The starting design is a 93-residue helical minibinder directed against the Os09g0297100 protein of flowering plants (Mesangiospermae).

Target sequence: MTLGSSGAGSSVVVPRNFRLLEELERGEKGIGDGTVSYGMDDADDIYMRSWTGTIIGPHNSVHEGRIYQLKLFCDKDYPEKPPSVRFHSRINMSCVNHETGAVDSRKFGVLANWQREYTMETILTQLKKEMATPQNRKLVQPPEGTFF

Starting design: SYYKDMYKRYLRFVFQTLGRKGVTAEELRELFEDEEFEPIRQSALNLMQAIGKEEFREFLRDVLAEAGVPTEEAEELVDVIMEKVEELEEAQQ

The two are predicted to dock like this:
């Protein structure tokens, strides 16, 4: 039952700490077919800020079978604001800055139209999907195993 | 409820981590004054108010014991946590 309000909505907002704890536990259980995954960089970080994500490149693309590591940083304003996201593994992809590996929020819909219910899984899953789009699926790639 | 369970899970994560790291009573006192620690302080107060002081104290003992903190050190840490959370309760009344 919602907390009492009449004519003006009152919703329960899951705070940052509970949200990140739930995300941590989901990442530990494993996500779907395992082609995206993530975990905290430091198990002792009680503020749960720094994370590493992994994407296995999708079929029907030049990214197929490559393992991509990303850094996600959940600052104190997460999830009201998105994490910052940066590829560590080199990739040529339309939404990724070719010099730094940063995912450009203006070029990636999940970050451009961020909503607080989106998660790190949402980000990684959609980045994997973007790799196989016509825009990205055939782009010439840097050598496997190189880094930004 | 969901929130009570979430407060327990969250505080278990926090205090087991601090216990494993070997945080001292002095370091814990300083941490409780840190601005970034505010969500943890408030979560601890909310749980204590939901389950009562004696049950909250026992919860903290269990969490620290699970983290491998020796009993005497655990009692010192529990005393610090209780002191700081009770101070916060008084300040908010």
């Amino acid at each position: 039952m919602t907390l009492g309000s009449s004519g003006a909505g009152s919703s329960v907002v899951v705070p940052r700490n509970f949200r990140l704890l739930e995300e941590l536990e989901r990442g530990e259980k494993g996500i779907g077919d395992g082609t995206v995954s993530y975990g905290m960089d430091d198990a002792d970080d009680i503020y749960m800020r720094s994370w590493t994500g992994t994407i296995i490149g999708p079929h029907n693309s030049v990214h197929e079978g490559r393992i991509y590591q990303l850094k996600l940083f959940c600052d104190k304003d997460y999830p009201e604001k998105p994490p910052s996201v940066r590829f560590h593994s080199r990739i040529n992809m339309s939404c990724v800055n070719h010099e730094t590996g940063a995912v450009d929020s203006r070029k990636f819909g999940v970050l451009a139209n961020w909503q607080r219910e989106y998660t790190m899984e949402t980000i990684l899953t959609q980045l994997k999907k973007e790799m196989a789009t016509p825009q990205n699926r055939k782009l010439v790639q840097p050598p496997e195993g190189t880094f930004f | 409820s969901y929130y009570k369970d979430m407060y327990k899970r969250y505080l278990r994560f926090v205090f087991q981590t601090l216990g494993r790291k070997g945080v001292t009573a002095e370091e814990l006192r300083e941490l409780f004054e840190d601005e970034e620690f505010e969500p943890i302080r408030q979560s601890a107060l909310n749980l204590m108010q939901a389950i009562g002081k004696e049950e909250f104290r026992e919860f903290l003992r269990d969490v620290l014991a699970e983290a491998g903190v020796p009993t005497e050190e655990a009692e010192e840490l529990v005393d610090v946590i209780m002191e700081k959370v009770e101070e916060l309760e008084e300040a908010q009344q």

Binder helix 1 supplies most of the interface. Its Y3, M6, Y7 and Y10 gather around target F18, while its Y2 hydrogen-bonds to target E22 and its R9 forms a salt bridge with target E25. Farther along, binder F13 and V14 cover a hydrophobic patch formed by target L21, I46 and M48, and binder T17, R20 and K21 meet D44 in an acidic target loop. From helix 3, binder E36 reaches target Y47 and R49, binder F37 rests on target I46, and binder S43 hydrogen-bonds to target N17.

All structures and shifts in binding described here are computed by a model that evaluates predicted interfaces; none is measured. Each variant is compared with its parent, the best design up to that point.

## Variant 1: Y10F

Predicted binding is much weaker with Y10F. In the parent, binder Y10 lies against target N17, F18 and M48. The variant cannot be placed reliably on the target, so its contacts are unknown. Because phenylalanine lacks only the hydroxyl, that group appears to matter, perhaps by suiting the polar edge of the site near target N17.

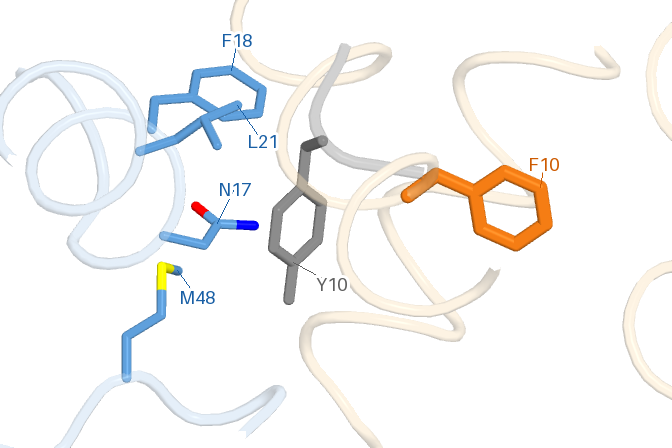
Y10F is shown with the variant overlaid on the parent's pose, the old side chain in gray, the new one in orange, and target N17, F18, L21 and M48 in blue. Dashes in these pictures mark polar contacts in a single prediction; the discussion ignores those that don't recur across predictions.

## Variant 2: F13H

F13H gives a large predicted loss. Binder F13 sits against target L21, I46 and M48, whereas histidine only grazes target L21, L24, M40, A43, D45 and M48. The smaller, more polar ring probably fills this hydrophobic patch poorly and is more costly to remove from water.

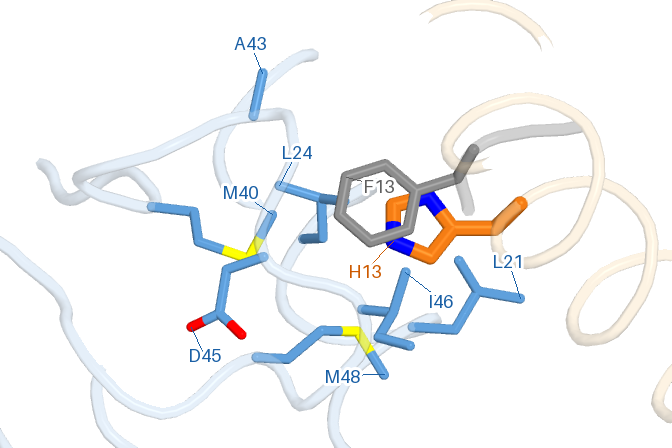
F13H is shown with target L21, L24, M40, A43, D45, I46 and M48.

## Variant 3: E36Y

The E36Y variant comes out behind in the prediction. The parent's glutamate lies against target Y47 and pairs with the positive charge of target R49. Tyrosine contacts both, reaches target K76 and hydrogen-bonds to target D75, while binder E35 gains a salt bridge to that same K76. These additions apparently do not repay the loss of the original charge pair and of the contact between binder F13 and target L21.

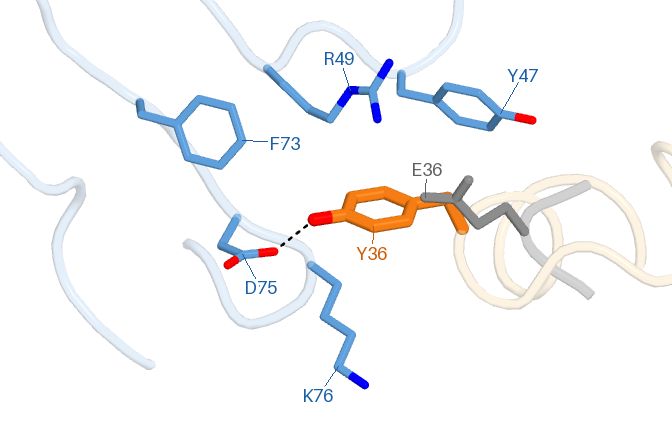
E36Y is shown with target Y47, R49, F73, D75 and K76.

## Variant 4: K21E

K21E is inferior to the parent by the score. Both side chains touch target D44, but glutamate places a negative charge beside that aspartate where lysine offered a positive one. Repulsion is the likely cause, and a new contact between binder F13 and target M40 does not compensate.

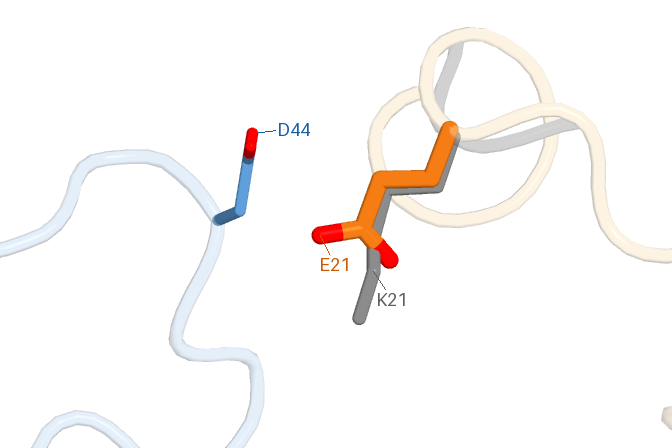
K21E is shown beside target D44.

## Variant 5: F37L

With F37L, predicted binding is weaker. Leucine keeps the phenylalanine's contact with target I46 and adds one with target Y47. The side chain stays hydrophobic and loses no partner, so the contacts do not explain the decline.

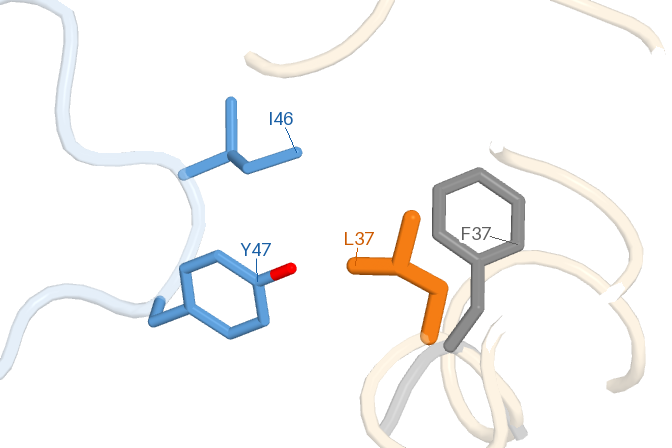
F37L is shown with target I46 and Y47.

## Variant 6: L18H

L18H falls far behind the parent in the prediction. Binder L18 only brushes target I46, and the histidine settles against target A43 instead. The effects spread across the interface: binder Y2 gains contact with target V14 and E22, and binder Y3 hydrogen-bonds to the backbone of target V13. Meanwhile, binder K21 leaves target D44, binder F37 leaves target I46, and binder E36 loses its salt bridge to target R49. A polar ring here seems to shift the whole binder, loosening its hold on the target loop.

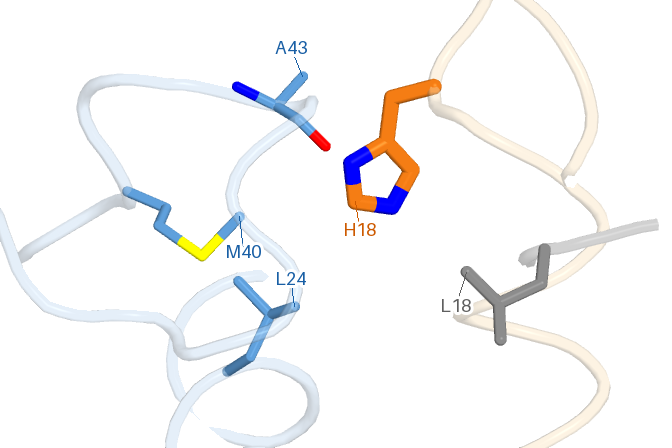
L18H is shown with the parent overlaid on the variant's pose, alongside target L24, M40 and A43.

## Variant 7: T17H

A predicted loss follows T17H. Histidine keeps the threonine's contacts with target D44 and I46 and adds hydrogen bonds to the backbone of target A43 and D44. However, binder R20 loses its salt bridge to target D44, and binder S43 its hydrogen bond to target N17, although binder F13 now reaches target L24. The bulkier ring may form its own bonds at the expense of a more valuable charge pair.

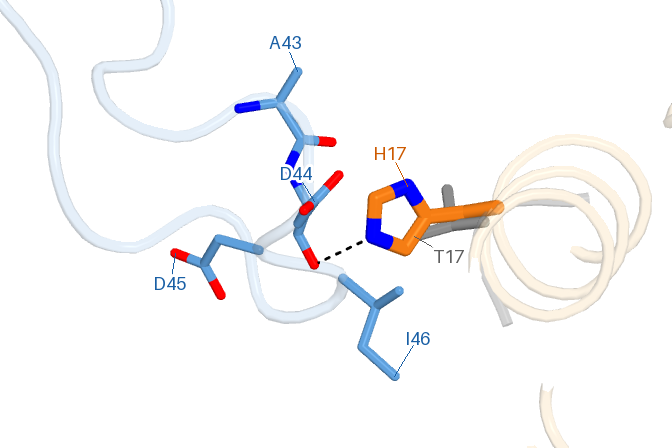
T17H is shown with target A43, D44, D45 and I46.

## Variant 8: F37Y

By the score, F37Y is inferior to the parent. Like leucine, tyrosine retains target I46 and adds target Y47. Elsewhere, binder M6 gains target L21 and binder F13 gains target M40. Again the contacts offer no clear reason, and touching more residues does not ensure a better prediction.

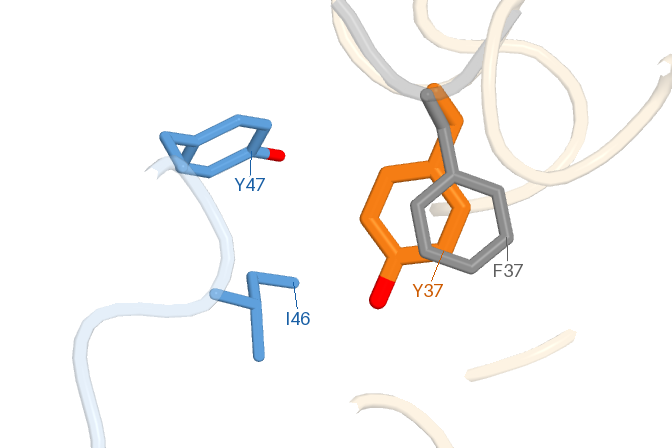
F37Y is shown with target I46 and Y47.

## Variant 9: T17S

Predicted binding is stronger with T17S. Serine gives up the threonine's contact with target I46 but stays against target D44 and now hydrogen-bonds to it. Binder F13 extends onto target L24 and M40, and binder K21 gains a salt bridge to target D42, while the bond from binder S43 to target N17 is lost. Removing the methyl group plausibly lets the hydroxyl turn toward the aspartate without displacing binder R20, whose salt bridge histidine disrupts. T17S is carried forward in the new parent.

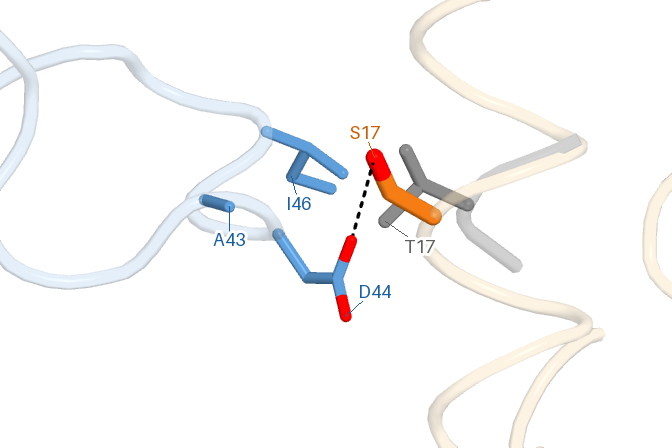
T17S is shown with target A43, D44 and I46.

## Variant 10: E90K

E90K leaves predicted binding essentially unchanged. The position lies in binder helix 5, where neither glutamate nor lysine makes lasting contact with the target. This charge reversal is probably too remote to matter, and it is not retained.

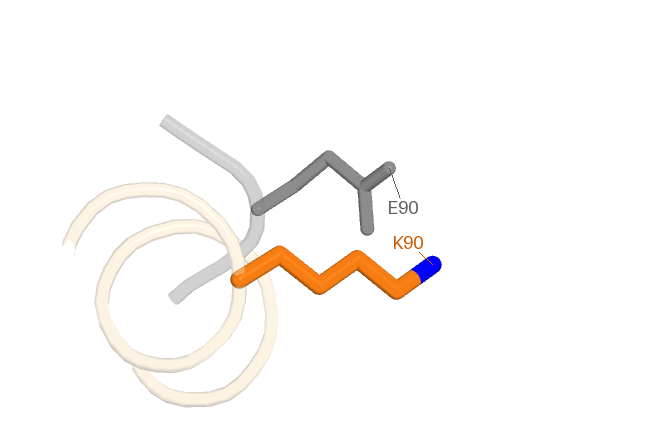
E90K is shown with no target residue near enough to draw.

## Variant 11: K8Y

K8Y yields a predicted gain. Although the position is in binder helix 1, neither lysine nor tyrosine touches the target consistently. The only contact gained over the parent is between binder Y10 and target M48, which also occurs in the starting design. Tyrosine may steady the helix or its placement indirectly, but the contacts do not establish a mechanism. The parent becomes K8Y+T17S.

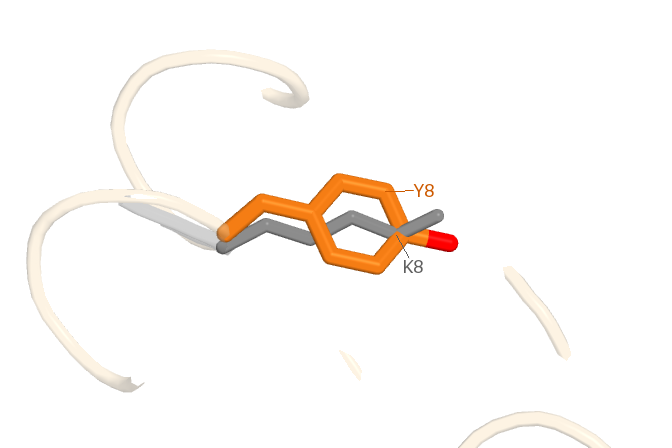
K8Y is shown with no target residue within drawing range.

## Variant 12: Y7I

Y7I comes out level with the parent in the prediction. Isoleucine lies against target F18 as tyrosine does, and binder M6 picks up target L21. Nonpolar contact seems sufficient here, without a ring or hydroxyl. The parent keeps Y7.

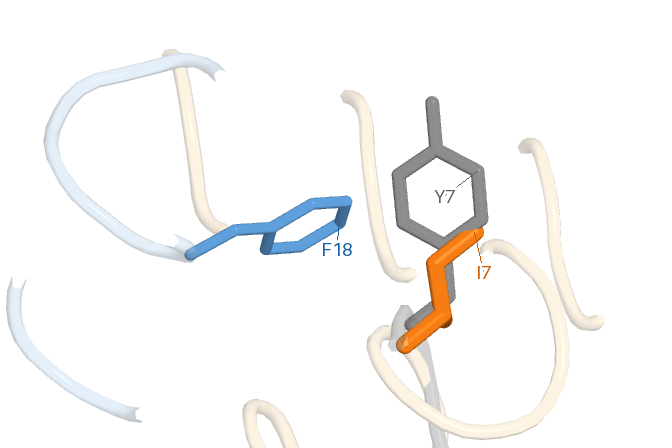
Y7I is shown beside target F18.

## Variant 13: E36Q

E36Q is on a par with the parent by the score. Glutamine preserves the contact with target Y47 and replaces the salt bridge to target R49 with a hydrogen bond. Read alongside E36Y, this suggests that a polar bond to the arginine matters more than a full negative charge. The change is not adopted.

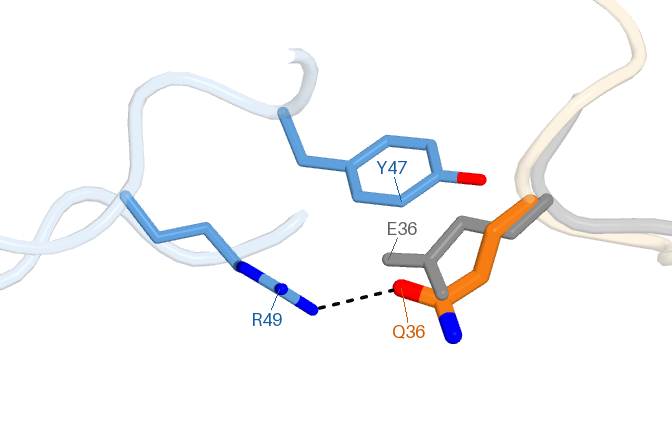
E36Q is shown with target Y47 and R49.

## Variant 14: F37V

Neither a predicted gain nor a loss is apparent with F37V. Valine contacts target Y47 in place of I46, while binder Y2 gains contact with target E22 and binder M6 with target L21. The ring thus appears dispensable in this parent. The contacts do not reveal why valine is tolerated when leucine and tyrosine are not, and those variants have a different parent. Binder F37 stays.

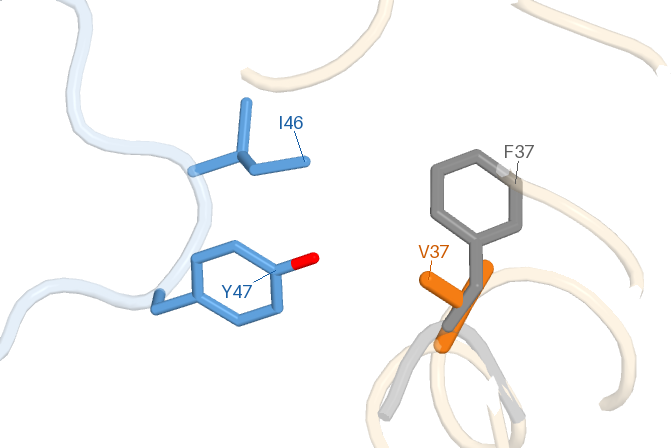
F37V is shown with target I46 and Y47.

## Variant 15: K21R

Predicted binding holds steady with K21R. Arginine keeps the lysine's positive charge and its contact with target D44. Binder S17 loses its hydrogen bond to that aspartate, while binder M6 gains target L21. Together with K21E, this points to a preference for positive charge near the acidic loop. The parent is unchanged.

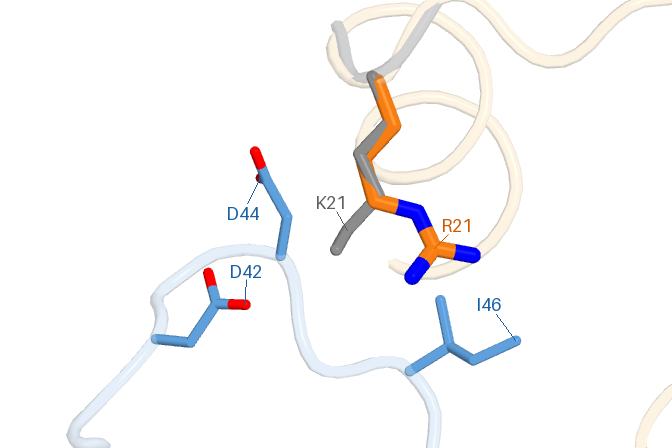
K21R is shown with target D42, D44 and I46.

## Final design and target preferences

The best design is K8Y+T17S, which comes out ahead of the starting design in the prediction and has a confidently modelled interface.

Final design: SYYKDMYYRYLRFVFQSLGRKGVTAEELRELFEDEEFEPIRQSALNLMQAIGKEEFREFLRDVLAEAGVPTEEAEELVDVIMEKVEELEEAQQ

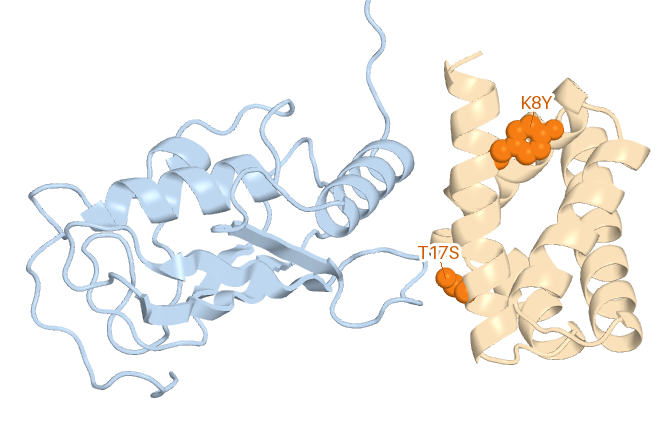
The whole final complex is shown with the target in pale blue, the binder in pale orange, and the side chains changed by K8Y+T17S as orange spheres.

The predictions favor a binder helix that covers the target's hydrophobic surface from F18 to I46 and M48, with complementary charges at either end. At its center, binder position 10 favors tyrosine over phenylalanine, and position 13 favors phenylalanine over a polar ring. Binder position 7 accepts either tyrosine or isoleucine, and tyrosine at position 8 helps for reasons that remain unclear. Binder Y2, Y3, M6, R9, V14 and R20 also line the interface, but their alternatives are untested.

Near target D44, the predictions favor a small hydrogen-bonding residue at binder position 17, an intact salt bridge from binder R20, and lysine or arginine at position 21. In binder helix 3, they favor glutamate or glutamine at position 36 to engage target R49, and phenylalanine at position 37, where valine is also tolerated.

The binder changes to avoid, by these predictions, are removal of the Y10 hydroxyl, histidine at positions 13, 17 or 18, a negative charge at 21, tyrosine at 36, and leucine or tyrosine at 37. Added contacts alone are a poor guide, especially when they come at the cost of the polar bonds to target D44 or R49.